# Substitutions in an antibody Fv against a betaproteobacterial GTP-binding protein

A lone phenylalanine stood out among the acidic and aliphatic side chains of a mostly helical site on the target, a GTP-binding protein from Betaproteobacteria.

Target sequence, possibly one domain of the protein: MQVEHHELHREFPEYLEVMQALRKTDSSFSKIFDEYDSLTSEVERLEEEDIPVDDFTIEEMKKVRVLLKDKVYQILVAHKDSN

Starting Fv: VH: EVQLVQSGAEVKKPGESLKISCKGSGYSLISFFNAWVRQMPGKGLEWMGMILPEFNDARYSPSFQGQVTISADKSITTAYLQWSSLKASDTAMYYCARTYLPLFDPNLYWGQGTLVTVSS VL: DIVMTQTPLSSPVTLGQPASISCRSSQSPSPSKRALLLSWLQQRPGQPPRLLIYKASKLASGVPDRFSGSGAGTDFTLKISRVEAEDVGVYYCMQNFGSHATFGGGTKVEIK

Backbone model:
């Protein structure tokens, strides 16, 4: 099973500096960022180690990862546009 | 800090409907599953089902499929357990539990319980 | 359904002495991977359950180190090195590697 890497710096390389700044200054953003990292690490570990988790659970985790990524993107775009 | 507060105890008759609630605070609902657990008087714990409130995706234990409905209202951080027609055998303590990611992390939180008594 | 079998059903213990609780899952294989989805809960009299151990061996926040968990594959153990009065209650193992979570039947720890 191939594992794709979904780290936010790879997803949004053009926003790297904005992400770094927001992680230091915005606790709400930092929380969402950390939730994404934690969830992504678990999904990648499950797939890389072929851990026997049922399909419903892994699919729900992936859906949450996509939602968190979208929230990060919305915040990054809003911050960059206002600055 | 994560806090789960359940609705108060209920005394009901067979055939009546009931909806009990579990309100959470101190966390993001996006990453949390809400589970319901039954404990019949003097018995152990039984996992009933879970929901991811963000997508309103519920999954049930086979023993509870079709017997109860699990739902959520993410706008008020609340999950629900409901019966359309209660039976005397539904008399039990009902706990909500929430976990960050499906049981991989140390943050498994429990509500205080809701006692449901169903008798003639 | 993955059946979790706990032994003993009751464990009367003298204060300060150890207690050991076993949990066996009905489903094999992949011993090291199964440990990642095994938890232990404590339910004190009149209280909701609380998490003691996750990932088979890791202590939850605020849990004293007299509690320990071990095991792999289908066989898991919870130990209390020196039982204290506050440890009275029922202990459950819980798995979430099947299609739905299941609990062991519980083990009552009591002071004799």
């Amino acid at each position: 099973m191939q594992v794709e890497h979904h780290e936010l710096h790879r997803e949004f390389p053009e926003y790297l500096e904005v992400m770094q700044a927001l992680r230091k200054t915005d606790s709400s953003f930092s929380k969402i960022f950390d939730e994404y990292d934690s969830l992504t690490s678990e999904v990648e570990r499950l797939e890389e180690e072929d851990i026997p988790v049922d399909d419903f659970t892994i699919e729900e985790m992936k859906k949450v990862r996509v939602l968190l990524k979208d929230k990060v993107y919305q915040i990054l775009v809003a911050h960059k546009d206002s600055n | 800090e994560v806090q789960l507060v359940q609705s108060g105890a209920e005394v009901k008759k067979p055939g009546e409907s009931l909806k009990i609630s579990c309100k959470g605070s101190g966390y993001s609902l996006i990453s949390f599953f809400n589970a319901w657990v039954r404990q019949m008087p003097g018995k152990g714990l039984e996992w009933m089902g879970m929901i991811l409130p963000e997508f309103n995706d519920a999954r049930y234990s086979p023993s509870f499929q079709g017997q109860v409905t699990i739902s959520a209202d993410k706008s008020i951080t609340t999950a629900y357990l409901q019966w359309s027609s209660l039976k005397a055998s539904d008399t039990a303590m009902y706990y909500c539990a929430r976990t960050y990611l499906p049981l991989f992390d140390p943050n498994l939180y429990w509500g205080q319980g809701t006692l449901v008594t169903v008798s003639s | 359904d993955i059946v979790m079998t706990q032994t003993p059903l009751s464990s009367p213990v003298t204060l300060g002495q150890p207690a050991s609780i076993s949990c066996r899952s009905s489903q094999s294989p992949s011993p090291s991977k199964r440990a990642l989805l095994l938890s232990w809960l404590q339910q004190r009299p009149g209280q909701p359950p609380r998490l003691l151990i996750y990932k088979a061996s890791k202590l939850a926040s605020g849990v004293p180190d007299r509690f320990s968990g071990s095991g792999a594959g289908t066989d898991f153990t919870l130990k209390i090195s020196r039982v204290e009065a506050e440890d009275v209650g029922v202990y459950y193992c819980m798995q979430n590697f099947g299609s739905h979570a299941t609990f062991g039947g519980g083990t009552k720890v009591e002071i004799k």

Nothing was measured in the laboratory, so every structure and outcome here is a computed prediction. Numbering is sequential along each chain. Antibody residues carry VH or VL, and the rest belong to the target.

At the start, VH CDR-H2 lay along the helix running from F56 to L67, CDR-H3 touched L39, E42 and L46, and VL CDR-L1 met the loop at I51. Each candidate was made from the working design, the best so far, and compared with it.

## VH L52D and F104Y

Changing VH L to D at position 52 and F to Y at position 104 gave a candidate that ranked far worse. VH L52 had rested on E60 and V64, and VH F104 on E42 and L46. No reliable pose emerged. A carboxylate beside E60 may have been repelled, although the tyrosine's effect could not be separated.

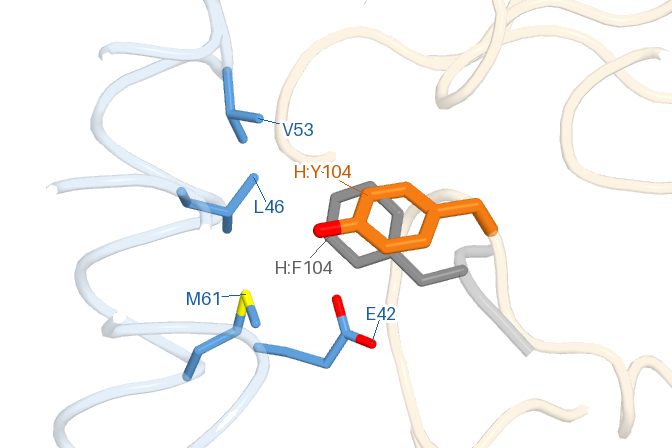
VH F104Y overlaid on the earlier pose, with the old side chain gray, the new one orange and target E42, L46, V53 and M61 blue. Here and below, any dashes link polar atoms that lie close in one sampled model; the discussion ignores those that don't recur across predictions.

## VH L52K and R59I

With VH L to K at position 52 and R to I at position 59, the Fv ranked far worse. It could not be placed with confidence. Lysine might seem suited to E60, but it also brought charge toward nonpolar V64, while isoleucine could not keep the salt bridge from VH R59 to D54.

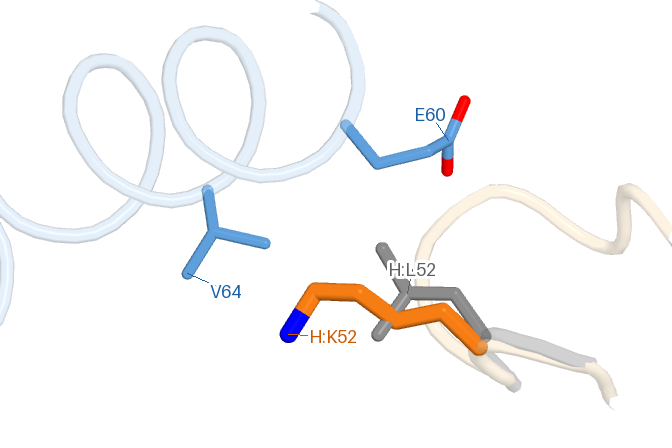
VH L52K overlaid on the earlier pose, with target E60 and V64.

## VH D57F and VL L36A

The pairing of VH D to F at position 57 with VL L to A at position 36 ranked far worse. VH D57 had formed a salt bridge with K63 despite lying near acidic E60, and VL L36 had touched I51. The new pose was uncertain, but losing either contact could have mattered.

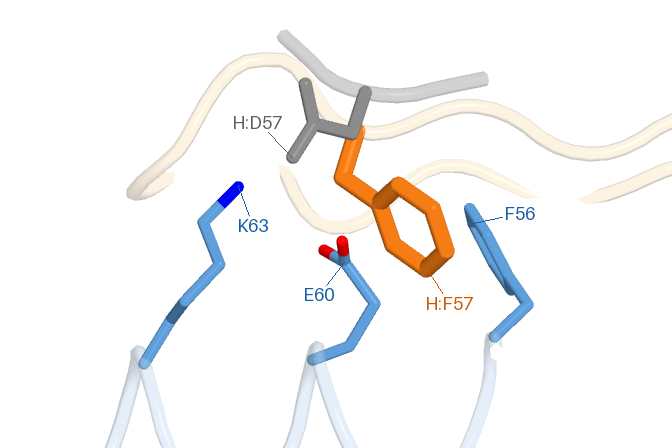
VH D57F overlaid on the earlier pose, with target F56, E60 and K63.

## VH S28R and VL S99T

Substituting VH S to R at position 28 and VL S to T at position 99 left the ranking about the same. Neither side chain at VH 28 engaged the target steadily, and VL T99 only grazed D54, as serine had. The starting Fv remained the working design.

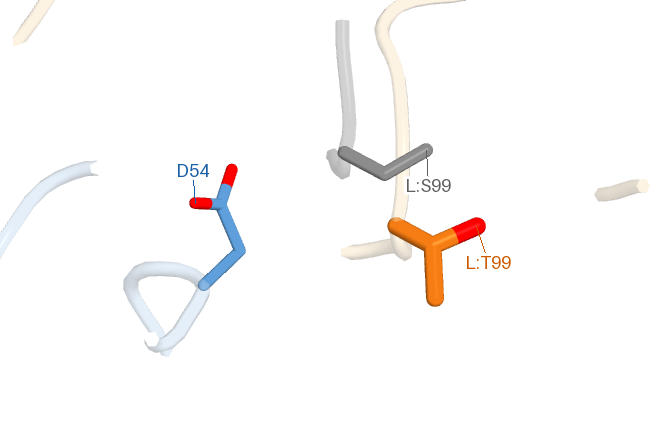
VL S99T beside target D54.

## VH P102A and VL S99E

A candidate with VH P to A at position 102 and VL S to E at position 99 ranked about level and was not kept. The alanine gained a contact with E42, to no evident benefit, and the glutamate stayed at the fringe of D54.

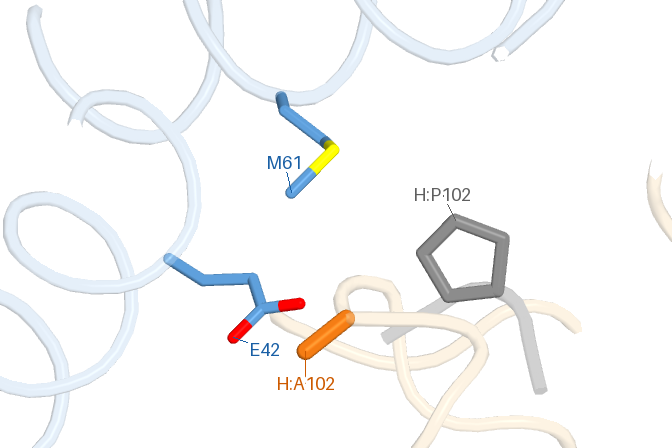
VH P102A near target E42 and M61, with the old binder overlaid on the new pose.

## VH S31A and R59W

The ranking was worse after VH S to A at position 31 and R to W at position 59. VH S31 had only brushed E35 and V64, whereas VH R59 had paired with D54 and leaned on F56. Loss of that charge pair was a plausible cause, though there was no dependable pose to inspect.

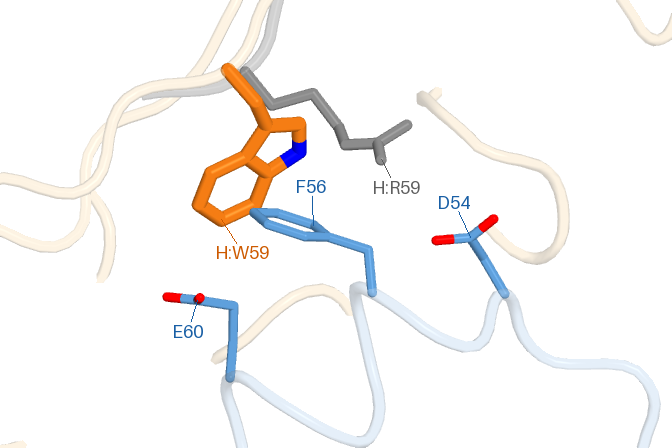
VH R59W with target D54, F56 and E60.

## VH L101M and P102I

Changing VH L to M at position 101 and P to I at position 102 ranked better, and both were carried forward. Leucine had touched L39 and E42, whereas the flexible methionine reached L39, E60, M61 and V64. Isoleucine met E35, S38 and L39, where proline had made no lasting contact. Together they probably filled the nonpolar surface between the two helices more fully.

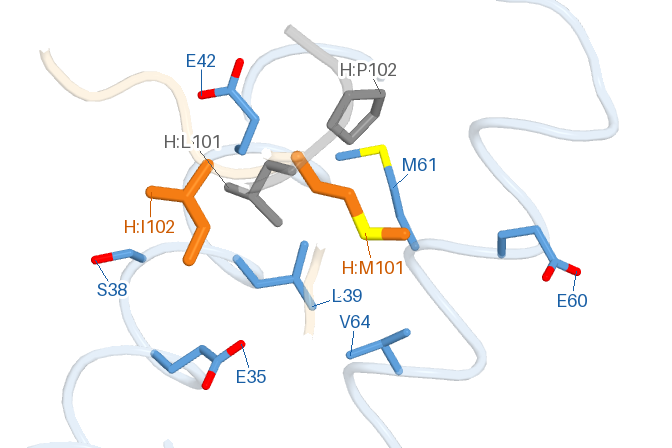
VH L101M and P102I with target E35, S38, L39, E42, E60, M61 and V64.

## VL P29R and S30N

With VL P to R at position 29 and S to N at position 30, the candidate ranked better and became the working design. Neither original residue had held the target steadily, nor did the arginine, but the asparagine hydrogen-bonded to the backbone of D50. Its longer reach may have helped, as may a new bond from the VH L103 backbone to E42.

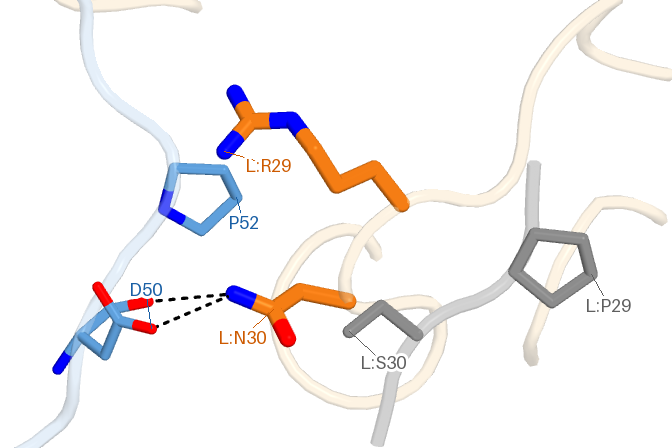
VL S30N and P29R with target D50 and P52.

## VH F55E and VL K55W

Combining VH F to E at position 55 with VL K to W at position 55 ranked far worse. The phenyl ring had covered K63, V64 and L67, a largely nonpolar patch likely to disfavor glutamate. Removing VL K55 might have eased repulsion from R45, but without a trustworthy pose neither idea could be checked.

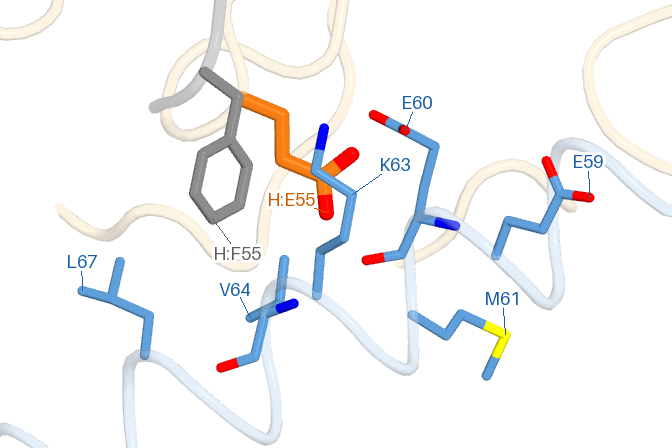
VH F55E overlaid on the earlier pose, with target residues including K63, V64 and L67.

## VH S31A and L103P

The candidate carrying VH S to A at position 31 and L to P at position 103 ranked worse. VH S31 by now bonded to E35 through both hydroxyl and backbone, and alanine kept only the backbone bond. Proline, which lacks an amide hydrogen, touched V53 but gave up the leucine's backbone bond to E42 and contact with L46. Either lost bond may have contributed.

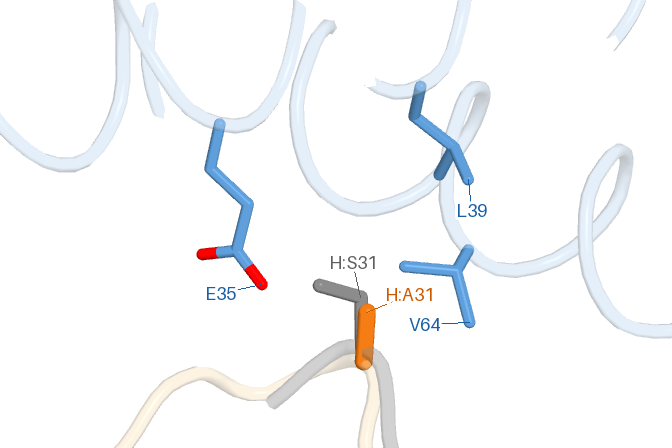
VH S31A with target E35, L39 and V64.

## VL R34Y and S99T

After VL R to Y at position 34 and S to T at position 99, the Fv ranked worse. Tyrosine settled against P52, which arginine had only skimmed. Threonine kept contact with D54 and F56 but lost the bonds that serine now made to T57. The VH R59 salt bridge also disappeared, and these losses perhaps outweighed the added packing.

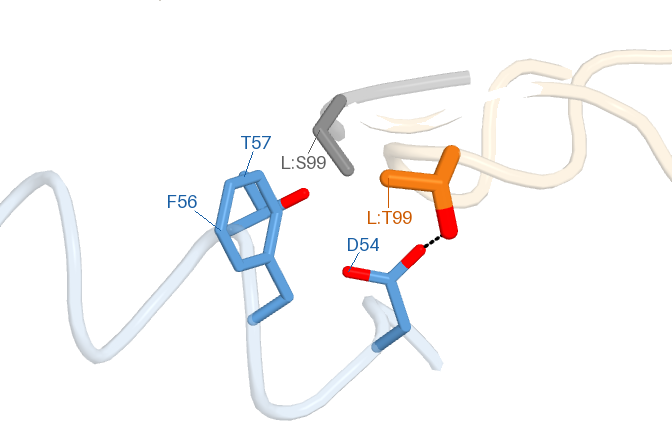
VL S99T with target D54, F56 and T57, the old binder overlaid on the new pose.

## VH L29S, L52N, A58T and F104T

Four VH substitutions, L to S at position 29, L to N at position 52, A to T at position 58 and F to T at position 104, together ranked better and were kept. Three traded packing for hydrogen bonds: VH S29 with E35, VH N52 with E60 and VH T104 with R45. VH T58 scarcely reached F56. Neutral polar groups may have suited these charged partners, consistent with the poor showing of both charged residues at VH 52, but no single substitution could be credited.

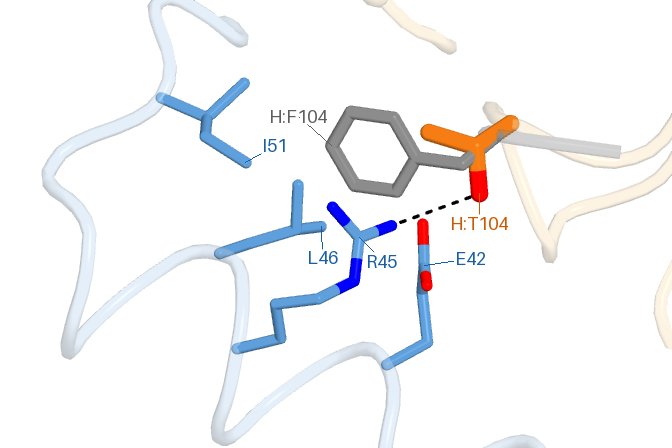
VH F104T with target E42, R45, L46 and I51.

## VH D105S and VL S32D

The ranking hardly moved with VH D to S at position 105 and VL S to D at position 32, and neither was kept. Both positions lacked stable contact with the target before and after.

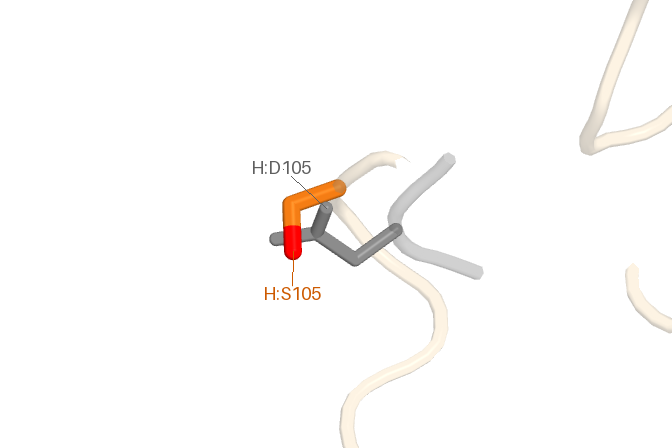
VH D105S, with no target residue near enough to draw.

## VH M50I and VL Q27Y

Changing VH M to I at position 50 and VL Q to Y at position 27 ranked about the same, so the working design stood. The shorter isoleucine largely withdrew from F56. Tyrosine picked up P52 as VL R29 lost it, suggesting an exchange with little net gain.

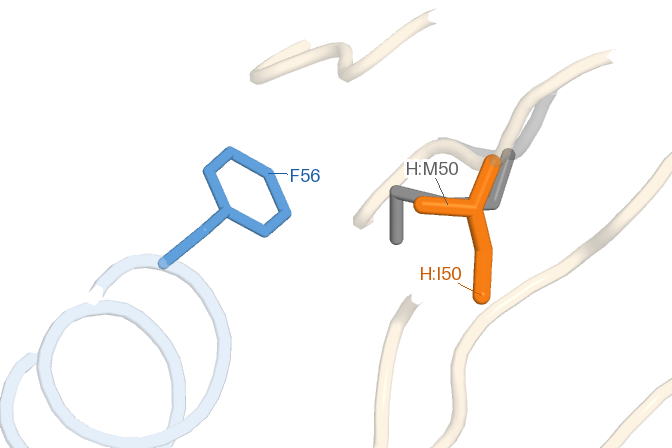
VH M50I beside target F56.

## VH N34I and VL H100N

With VH N to I at position 34 and VL H to N at position 100, the candidate ranked better and was carried forward. VH 34 had no steady target contact in either form, and VL N100 lost the histidine's hydrogen bond to D54. VH R59 gained packing against D54, but VL F97 and VL S99 shed interactions. The contacts did not explain the improvement.

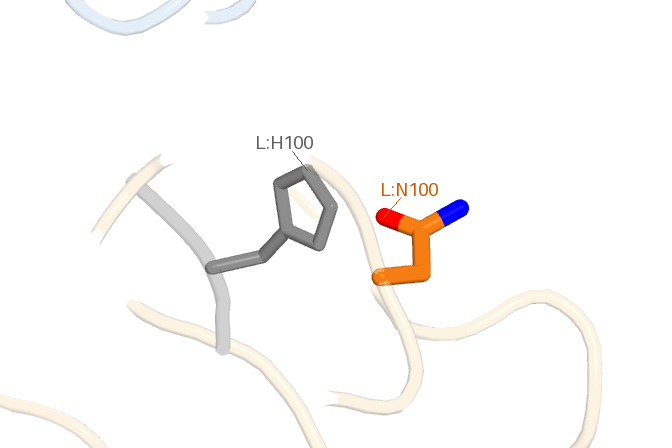
VL H100N, with the old binder overlaid on the new pose and no target residue near enough to draw.

## VH F33V and R59F

Substituting VH F to V at position 33 and R to F at position 59 made the ranking far worse. VH F33 had spanned F56, T57 and E60, and the smaller valine held none of them. VH F59 still touched F56 but could not form a salt bridge with D54. Both losses probably counted.

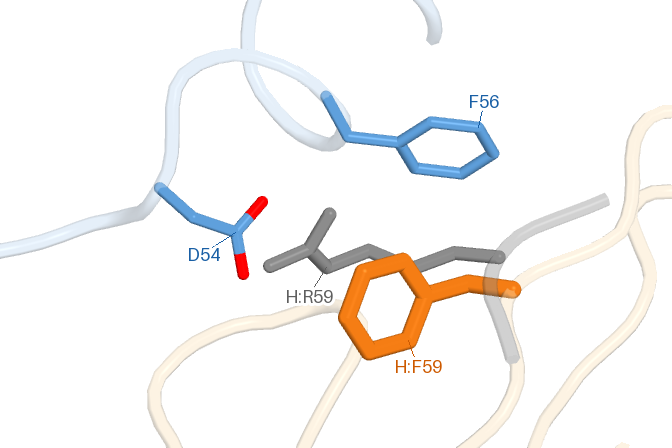
VH R59F with target D54 and F56.

## VH D57Y and VL S99D

A candidate with VH D to Y at position 57 and VL S to D at position 99 ranked far worse. Tyrosine hydrogen-bonded to E60 but gave up the salt bridge to K63, while VL D99 set a negative charge beside D54. Either change could have been responsible, although glutamate at VL 99 had been tolerated earlier, when it hardly reached D54.

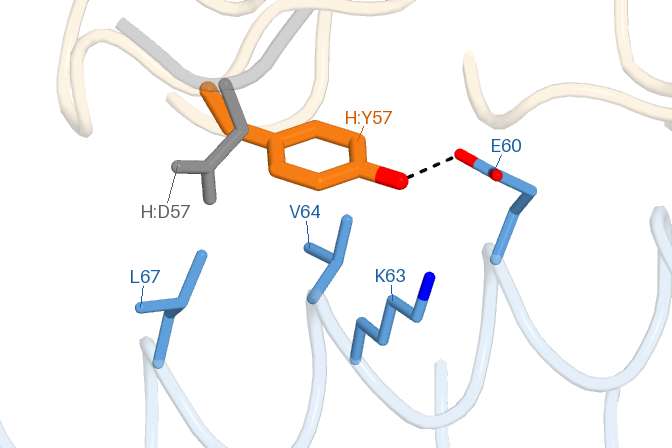
VH D57Y with target E60, K63, V64 and L67, the old binder overlaid on the new pose.

## The resulting Fv

The best design was the one completed by VH N34I and VL H100N. It also carried VH L29S, L52N, A58T, L101M, P102I and F104T, with VL P29R and S30N. It ranked far better than the start, and its predicted interface was confident.

Final sequence: VH: EVQLVQSGAEVKKPGESLKISCKGSGYSSISFFIAWVRQMPGKGLEWMGMINPEFNDTRYSPSFQGQVTISADKSITTAYLQWSSLKASDTAMYYCARTYMILTDPNLYWGQGTLVTVSS VL: DIVMTQTPLSSPVTLGQPASISCRSSQSRNPSKRALLLSWLQQRPGQPPRLLIYKASKLASGVPDRFSGSGAGTDFTLKISRVEAEDVGVYYCMQNFGSNATFGGGTKVEIK

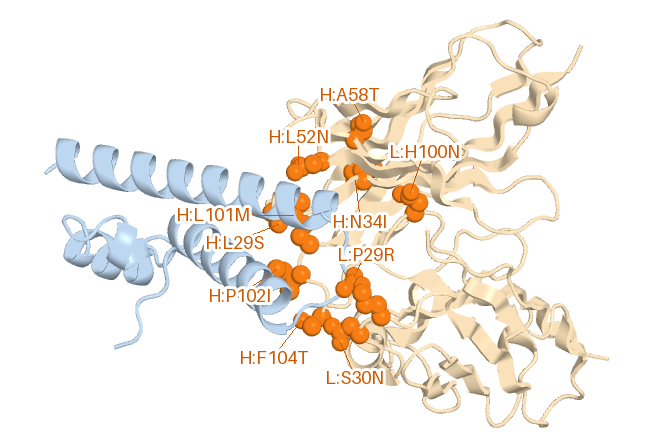
The final complex, with the target pale blue, the binder pale orange and side chains that differ from the start as orange spheres.

## What the target favored

The predictions favored nonpolar packing on the helices: aromatic VH F33 against F56, VH I30 and aromatic VH F55 over V64 and L67, and aliphatic VH M101 and VH I102 around L39. On the target's loop, VL L36 and VL L37 covered I51.

Around this packing they favored matched polar groups. VH R59 paired with D54 and VH D57 with K63, and in the final model VL R29 paired with D50 and VL K33 with E49. Small neutral side chains supplied hydrogen bonds, from VH S29 and VH S31 to E35, VH N52 to E60, and VL N30 to the loop backbone. The bond from VH T104 to R45 did not persist.

The predictions disfavored candidates that put charge at VH 52, replaced VH R59 with a hydrophobic residue or VH D57 with an aromatic one, removed the ring at VH 33 or VH 55, or gave up the hydrogen bonds at VH 31 and VH 103. Because substitutions always came in groups, each of these preferences remained an inference.